# Minibinder variants against a probable glycine cleavage system H protein

The target was a probable glycine cleavage system H protein. Its binding site spanned strands, loops and adjoining helical residues, mixing acidic and hydrophobic side chains.

Target sequence: MTEIVKIKDYNVRKDFYYTETDEWIKLEGMNARIGITDYAQKHLKDIIGIDLPEKGKKIKKGEVLATLDSIKATSEVYAPISGEILDVNETLLESPELMNSDPYESGWIALIKIENNDELNSLLTFEQYVKLLESRK

Starting minibinder, 69 residues: SSEEAKEKLKEELIQIYEQYGKYLPRYSRKLIEKSGGPTEYARIATANRDERQIERFLRREARIRKRNQ

The predicted pose of the binder on its target:
């Protein structure tokens, strides 16, 4: 179930859900683990910093969950669902390059307790995200 | 002016990297070397950011100074 498929130059996990802004979501019971996709990290290039959210805070779908810096640009990571931030990957504070080298595992950003299960319906499935990637140049 | 403010922030980044760059993670230290040093790295880091983005970037980078004073 943790199969990785390569679409063009990009790895995609079959067992994850996605957003149109290139966040991935791994459902872990009542919680959602969030990170950026291989597509996102390749387009950002070298990631040198991240501003992580505060544990215990609530976040709404579409709000900025984290802010990433590459050497040349700043990019936002958007919350794919609403909920309480249970945990953040503090290792990224010293090793943000994990988001480049291992985006789907050690590069995870935040763990969110899902507040509203109806919001899961707006997430892209693996197949929908693959179609999205195929439509991009 | 906004350009004057950005130049001042760039100069502070240069000072941080020159004085505290050795405390950066290995990955960041390699990027500074590849860029040609602190001045060129700071130039690249500020070129496509607005003043507010540079201030936020600088605050993060300045943590190495605070942790090593």
């Amino acid at each position: 179930m943790t199969e990785i498929v390569k679409i063009k130059d990009y790895n995609v996990r079959k067992d994850f859900y996605y957003t149109e802004t290139d966040e991935w979501i791994k459902l872990e019971g009542m919680n959602a683990r969030i990170g950026i996709t291989d597509y996102a990290q390749k387009h950002l290039k070298d990631i040198i910093g991240i501003d992580l959210p505060e544990k215990g805070k609530k976040i709404k779908k579409g709000e900025v969950l984290a802010t990433l810096d590459s050497i040349k640009a700043t990019s936002e990571v958007y919350a794919p669902i609403s909920g309480e931030i249970l945990d953040v990957n503090e290792t990224l504070l010293e090793s943000p390059e994990l988001m480049n080298s291992d985006p789907y595992e050690s590069g995870w950003i935040a763990l969110i307790k899902i507040e509203n299960n109806d919001e899961l319906n707006s997430l892209l499935t693996f197949e929908q995200y693959v179609k999205l990637l195929e439509s991009r140049k | 002016s906004s350009e004057e403010a950005k130049e001042k922030l760039k100069e502070e980044l240069i000072q941080i990297y020159e004085q505290y760059g050795k405390y950066l993670p290995r990955y960041s230290r390699k990027l500074i070397e590849k860029s040609g040093g602190p001045t060129e790295y700071a130039r690249i880091a500020t070129a496509n950011r607005d003043e507010r983005q540079i201030e936020r970037f600088l605050r993060r980078e300045a943590r190495i100074r605070k942790r090593n004073q």

All structures and outcomes described here were computed rather than measured. Each round applied one or more binder mutations to the running best, which was initially the starting design.

Round 1. In p.Gln53Phe + p.Arg60Asp, both on helix 4, the original glutamine had grazed target Thr74, while the arginine had lain against target Gly49 and Ile50 and formed salt bridges with Asp51 and Asp69. Relative to the running best, the pair was predicted to disfavor complex formation. The variant could not be placed reliably. An aspartate facing two acids was probably repelled, although the effects of the two mutations were not separated.

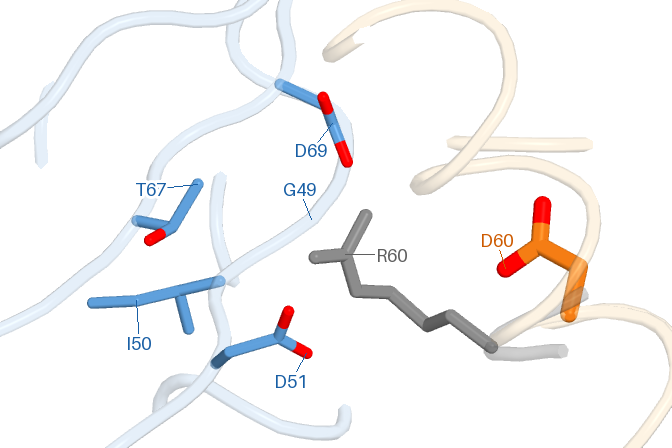
Binder p.Arg60Asp overlaid on the earlier pose, with the old side chain gray, the new one orange, and target residues including Asp51 and Asp69 blue. Throughout, dashed lines are the polar contacts of just the one model drawn; the text follows the consensus of the predictions, so the two can differ.

Round 2. The mutation p.Arg49Leu replaced a loop arginine that had paired with target Asp69 and hydrogen-bonded to Thr74 and the backbone of Ser70, Ile71 and Ala73. Introducing it decreased the binder's predicted affinity. No dependable pose emerged, but a leucine side chain can make none of those polar bonds, which likely explained the loss.

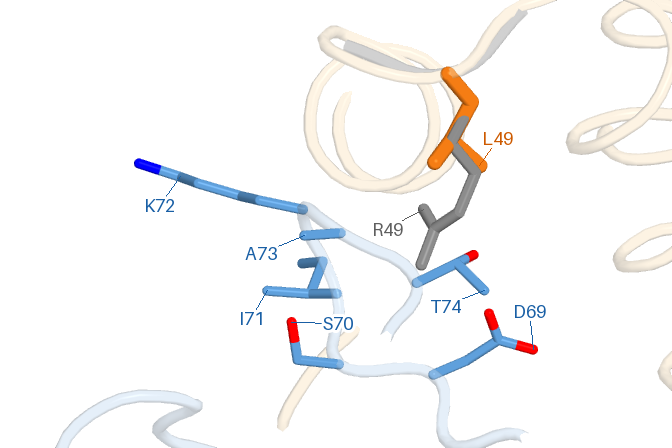
Binder p.Arg49Leu overlaid on the earlier pose, beside target Asp69 through Thr74.

Round 3. The pair p.Ile44Trp + p.Arg56Ser changed a helix 3 isoleucine resting on target Ile71 and a helix 4 arginine that engaged target Asp51, Thr67, Asp69 and Thr74. Basically, it pushed modelled binding downward. The resulting geometry was uncertain. Lost salt bridges, crowding by tryptophan or both could have been responsible.

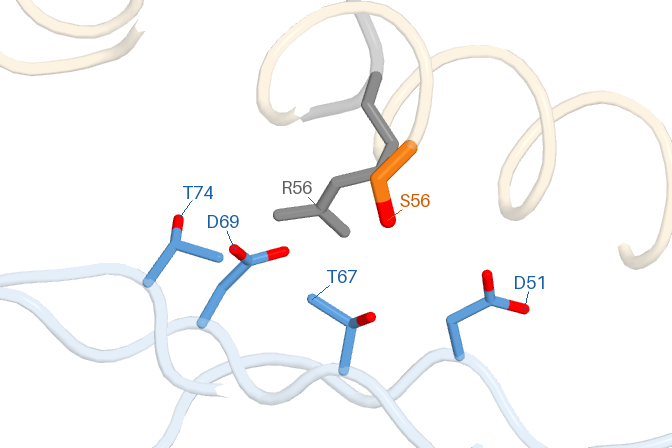
Binder p.Arg56Ser with target Asp51, Thr67, Asp69 and Thr74.

Round 4. On helix 2, p.Tyr27Ser replaced a tyrosine that had hydrogen-bonded to target Asp46 and leaned on Glu97. The mutation seemed to leave predicted complex formation about the same, and it was not kept. The ring may have contributed little in this design, though the lack of a trustworthy pose left that open.

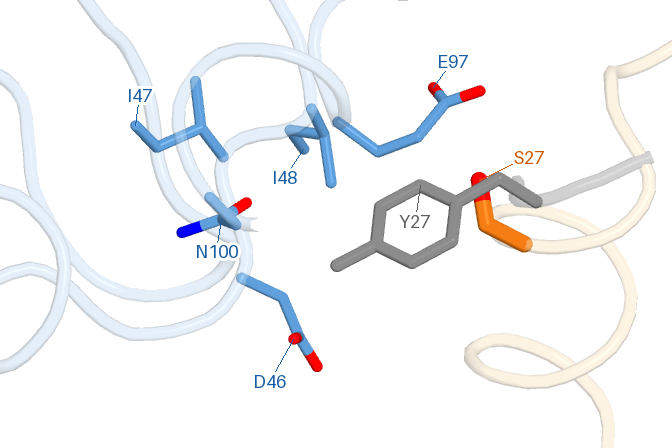
Binder p.Tyr27Ser near target Asp46, Ile47 and Glu97.

Round 5. Also on helix 2, p.Ser35Tyr replaced a serine that only just reached target Ile71. Introducing it greatly increased predicted affinity, and the variant became the running best. Tyr35 lay against target Ile71 and hydrogen-bonded to Asp46, suggesting that a ring tipped with a hydroxyl suited this mixed surface. Binder Tyr27 traded target Asp46 for Pro96 and the Ile47 backbone, binder Leu31 gained target Ile48, and binder Arg67 lost its salt bridge to target Glu94.

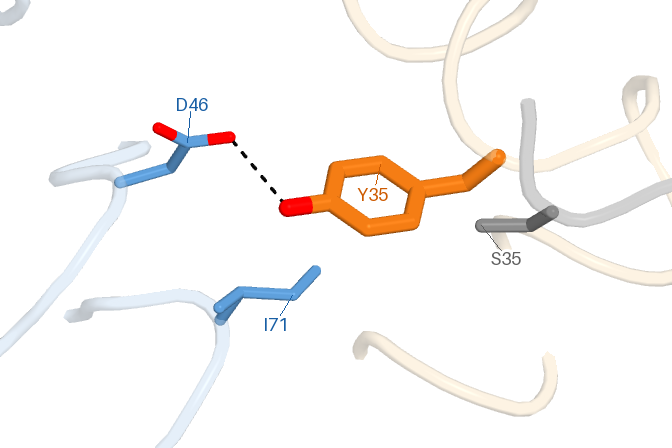
Binder p.Ser35Tyr with target Asp46 and Ile71.

Round 6. The mutation p.Arg56Tyr exchanged the arginine that bridged target Asp51 and Asp69, touched Thr67 and hydrogen-bonded to Thr74. It pushed computed binding sharply downward. No reliable pose was obtained, but the result suggested that a bulky neutral ring could not stand in for a positive charge between two aspartates.

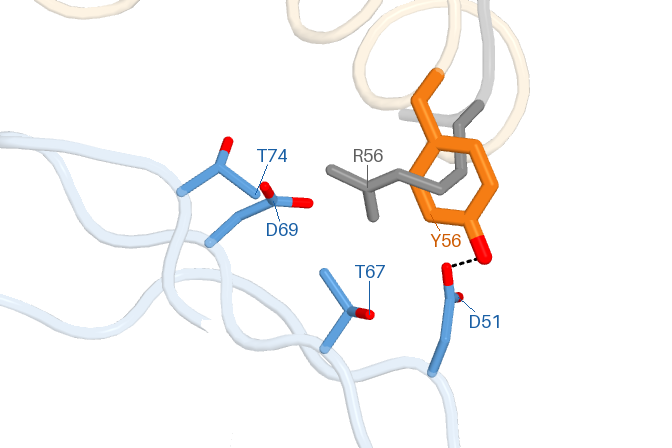
Binder p.Arg56Tyr with target Asp51, Thr67, Asp69 and Thr74.

Round 7. In p.Leu31Val + p.Lys34Gln, both on helix 2, the leucine had contacted target Asp46 and Ile48, and the lysine had formed a salt bridge with Asp46. Relative to the running best, the pair was predicted to strongly disfavor complex formation. Val31 retained only Ile48, and Gln34 scarcely reached Asp46. A looser hold on that aspartate was the likely cause, with neither mutation singled out.

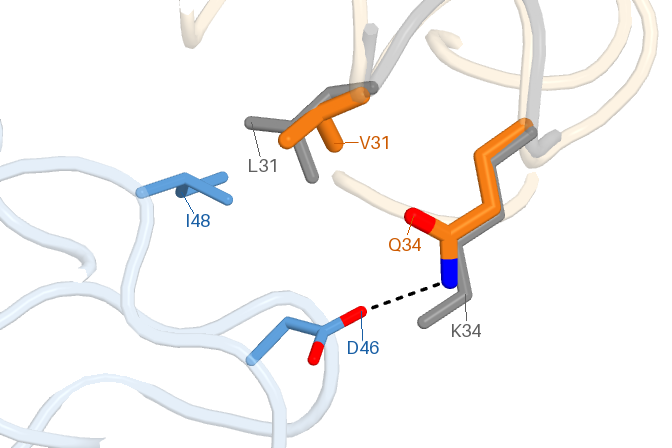
Binder p.Leu31Val + p.Lys34Gln with target Asp46 and Ile48.

Round 8. Near the end of helix 4, p.Asn68Tyr replaced an asparagine hydrogen-bonded to target Glu94. Introducing it left predicted affinity essentially unchanged, and it was not carried forward. Tyr68 found no lasting partner, and binder Arg60 lost some packing against target Asp69. The hydrogen bond to Glu94 therefore appeared dispensable.

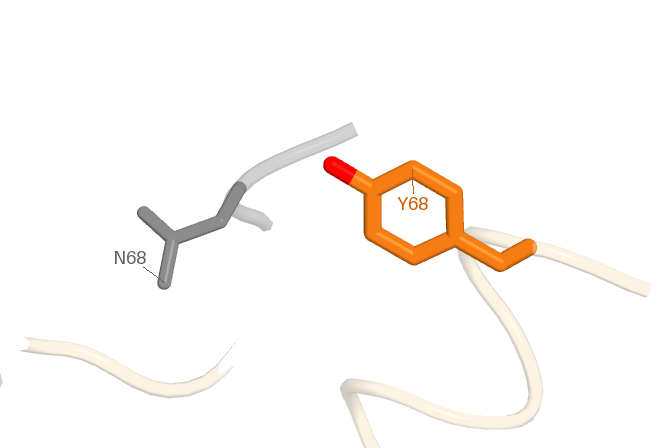
Binder p.Asn68Tyr, with the old binder overlaid on the new pose and no target residue near enough to draw.

Round 9. The mutation p.Arg65Ile altered a helix 4 residue with no persistent target contact. It pushed modelled binding strongly upward and joined the running best. Ile65 made no persistent contact either, and the only change elsewhere was lost packing between binder Arg60 and target Asp69. The contacts did not explain the gain.

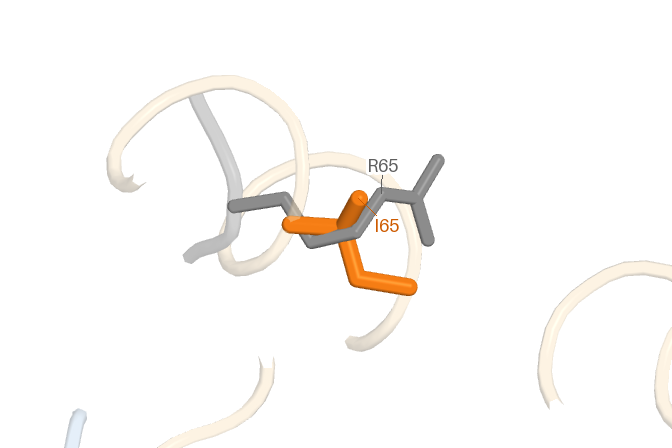
Binder p.Arg65Ile, with no target residue near enough to draw.

Round 10. The pair p.Ala45Val + p.Phe57Ile changed a helix 3 alanine that brushed target Ile48 and a helix 4 phenylalanine lying against Ile48 and Asp69. Relative to the running best, it was predicted to favor complex formation, and both mutations were kept. Val45 now pressed against Ile48, Ile57 retained only Asp69, and binder Asn48 lost a hydrogen bond to the target Lys72 backbone. The two branched residues may have fitted better together, but neither was tested alone.

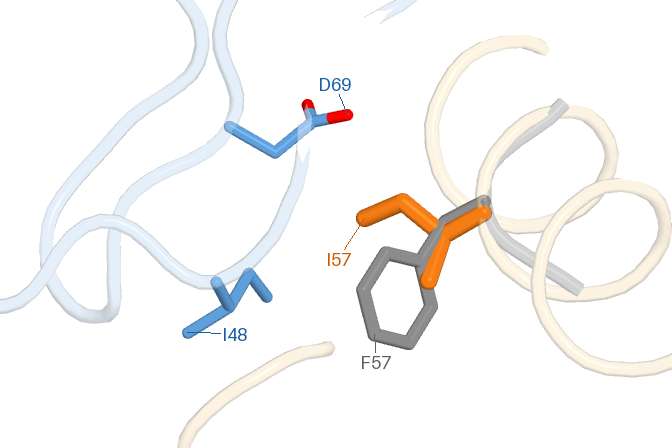
Binder p.Phe57Ile with target Ile48 and Asp69.

Round 11. The mutation p.Arg60Phe replaced the arginine that covered target Gly49 and paired with Asp51 and Asp69. Introducing it greatly decreased predicted affinity. Phe60 touched target Gly49 and Leu93 but made no salt bridges. Binder Arg49 also lost its bridge to target Asp69, and binder Asn68 its bond to Glu94. Nonpolar contact apparently could not repay the lost charge pairing.

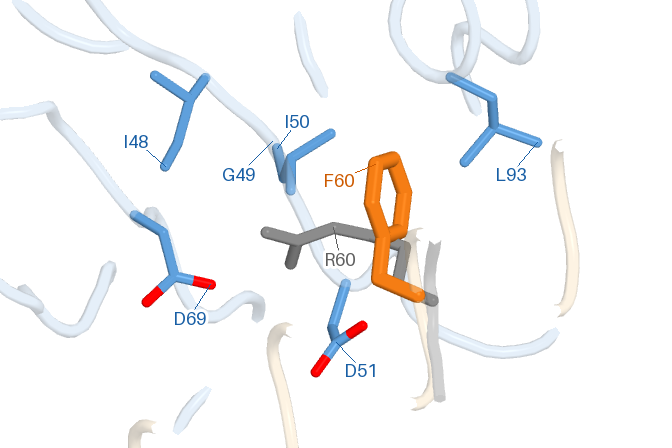
Binder p.Arg60Phe near target Gly49, Asp51, Asp69 and Leu93.

Round 12. With p.Tyr27Arg, the outgoing tyrosine had been hydrogen-bonded to the target Ile47 backbone and had rested on Pro96 and Glu97. Basically, the change pushed predicted binding downward. Arg27 formed a salt bridge with target Asp46 and kept Glu97, but gave up Ile47 and Pro96. Those two contacts arose only in round 5, which might explain why serine had been tolerated earlier.

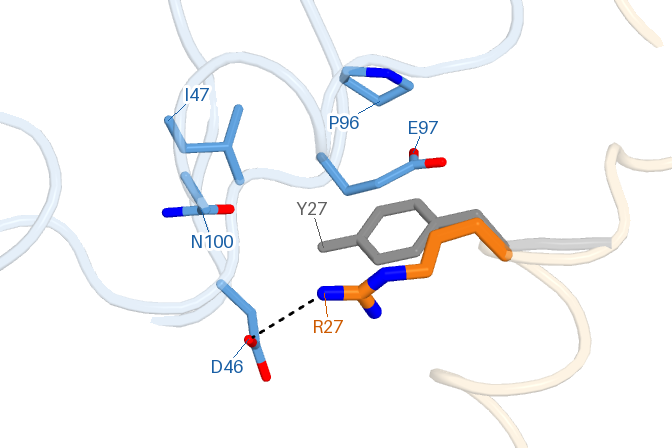
Binder p.Tyr27Arg near target Asp46, Ile47, Pro96 and Glu97.

Round 13. The mutation p.Arg49Tyr replaced the loop arginine bonded to target Asp69, Thr74 and the backbone of Ser70 and Ala73. Relative to the running best, it was predicted to heavily disfavor complex formation. Tyr49 hydrogen-bonded to the backbone of Ser70, Ala73 and Thr74 but lacked the salt bridge. Together with the leucine result, this suggested that the position needed arginine's charge or shape as well as hydrogen bonds.

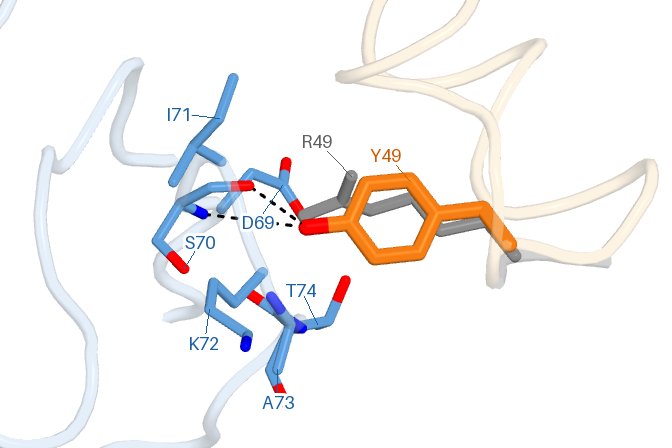
Binder p.Arg49Tyr beside target Asp69 through Thr74.

Round 14. In p.Tyr41Trp + p.Arg60Tyr, the helix 3 tyrosine had sat against target Ile71, and the arginine had bridged Asp51 and Asp69. Introducing the pair greatly decreased computed affinity. Trp41 reached target Ile48 and Ile71, while Tyr60 touched Gly49 and Ile50 and hydrogen-bonded to Asp69. Binder Arg56 lost its bridge to target Asp51, and binder Pro25 and Leu31 lost packing. The missing salt bridges probably outweighed the added ring contacts, though tryptophan's own effect remained unknown.

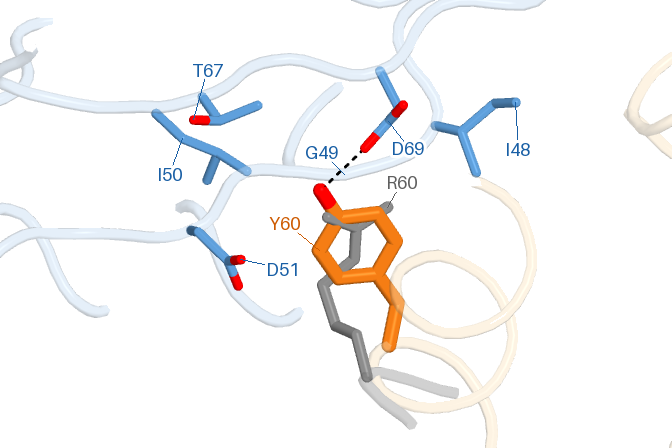
Binder p.Arg60Tyr near target Gly49, Ile50, Asp51 and Asp69.

Round 15. The pair p.Tyr41Gln + p.Arg60Ala changed the same two residues, the partners of target Ile71 and of Asp51 and Asp69 respectively. It pushed modelled binding steeply downward. Gln41 held no stable contact, Ala60 merely skimmed Asp51, and binder Tyr27 let go of target Ile47, Pro96 and Glu97. Removing a hydrophobic contact and a charged one together may have loosened the wider interface.

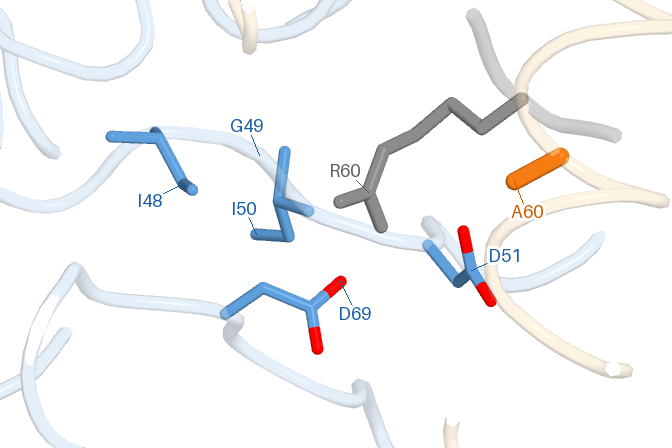
Binder p.Arg60Ala near target Gly49, Asp51 and Asp69.

Round 16. The mutation p.Pro25Thr replaced a loop proline adjoining target Glu94. It seemed to leave predicted complex formation largely unaffected, so the running best stood. Thr25 kept the contact, while binder Asn68 lost its hydrogen bond to Glu94, again suggesting that this bond mattered little.

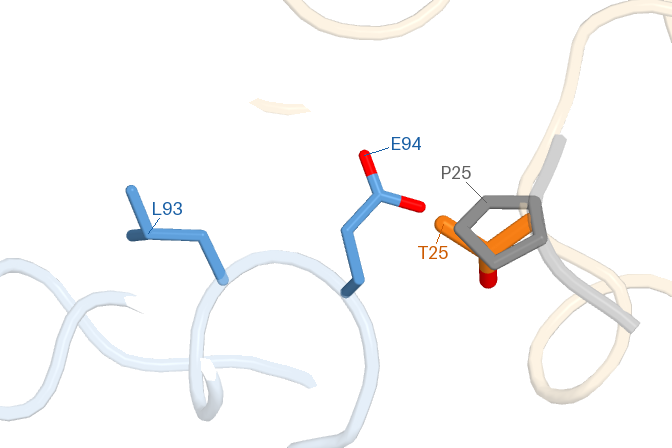
Binder p.Pro25Thr with target Leu93 and Glu94.

Round 17. On helix 4, p.Gln53Leu replaced a glutamine in marginal contact with target Thr74. Introducing it left predicted affinity about unchanged, and it was not retained. Leu53 settled against Thr74, but binder Arg49 lost its salt bridge to target Asp69, so the gain and loss may have cancelled.

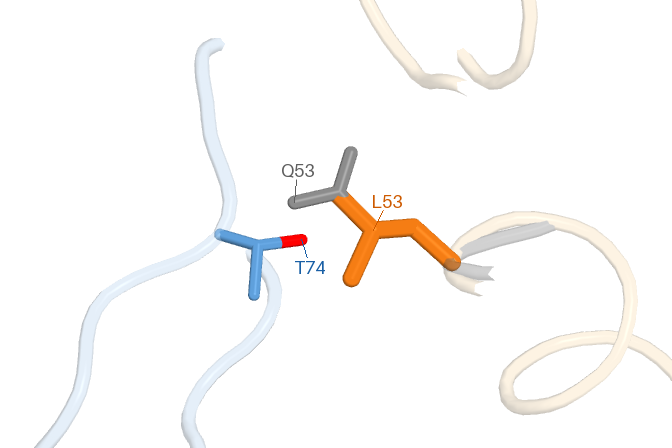
Binder p.Gln53Leu with target Thr74.

Round 18. The mutation p.Tyr41Lys exchanged the ring that lay against target Ile71. Basically, it pushed computed binding far downward. Lys41 hardly reached Ile71, and a regained salt bridge between binder Arg67 and target Glu94 did not compensate. A flexible, charged side chain was probably a poor cover for the hydrophobic isoleucine.

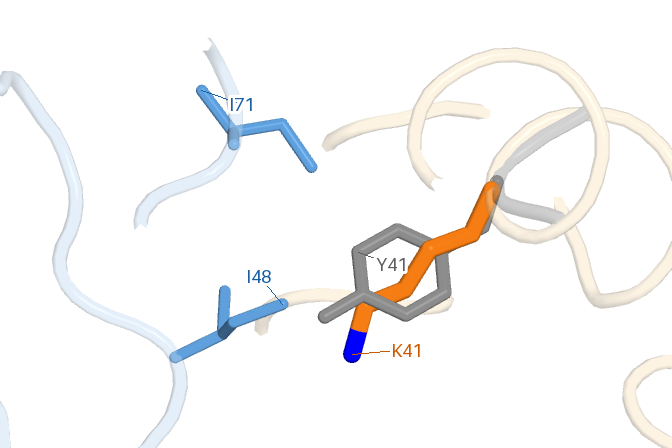
Binder p.Tyr41Lys with target Ile48 and Ile71.

Round 19. The mutation p.Ile57Lys replaced the helix 4 isoleucine resting against target Asp69. Relative to the running best, it was predicted to strongly disfavor complex formation. Lys57 formed a salt bridge with Asp69 while binder Arg56 lost its own, and binder Arg67 paired with target Glu94. The lysine may have competed for an acid already served by arginines, while also sacrificing nonpolar packing.

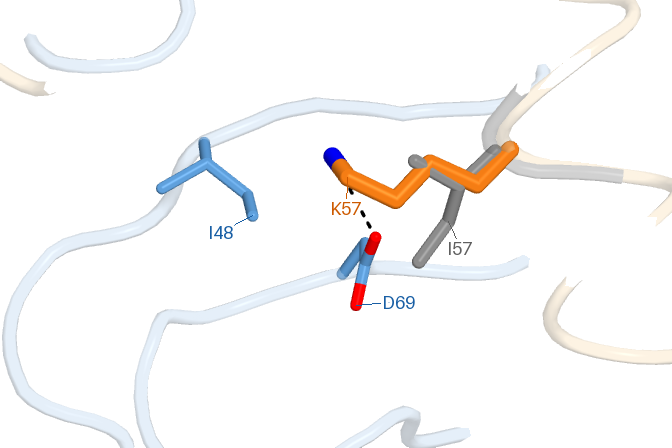
Binder p.Ile57Lys with target Ile48 and Asp69.

The best design overall came from round 10 and carried p.Ser35Tyr + p.Ala45Val + p.Phe57Ile + p.Arg65Ile. Its predicted binding was far better than that of the starting design, and its interface was modelled with confidence.

Final sequence: SSEEAKEKLKEELIQIYEQYGKYLPRYSRKLIEKYGGPTEYARIVTANRDERQIERILRREARIIKRNQ

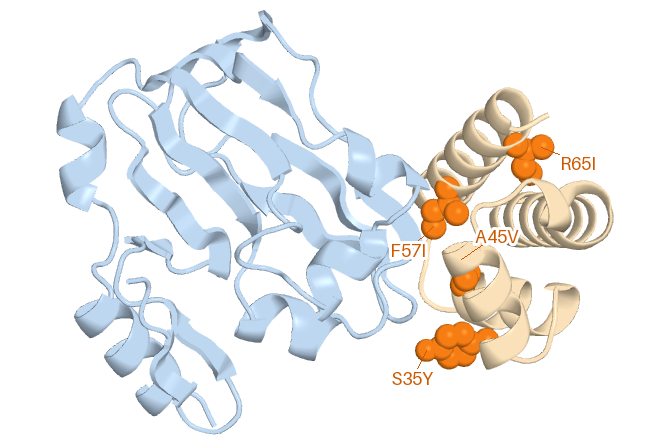
The final complex, with the target pale blue, the binder pale orange and side chains that differ from the start as orange spheres.

The predictions favored arginines at binder positions 49, 56 and 60. All three paired with target Asp69, and the latter two also with Asp51. Around target Ile48 and Ile71, they favored nonpolar or aromatic side chains, most clearly binder Tyr35 and Tyr41, with Leu31, Ile44 and Val45 completing the patch. Target Asp46 was held by binder Lys34 and the Tyr35 hydroxyl, and nearby position 27 did better with tyrosine than arginine. Binder Val45 and Ile57 were supported only as a pair, and Ile65 was favored for reasons the contacts did not reveal.

The predictions disfavored replacing any of the three arginines with an uncharged residue, even one that added contacts, and shortening binder Leu31 while neutralizing Lys34. Although the site was acidic, they also disfavored new positive charges at binder positions 27, 41 and 57. The single substitutions tried at positions 25, 53 and 68 made little predicted difference.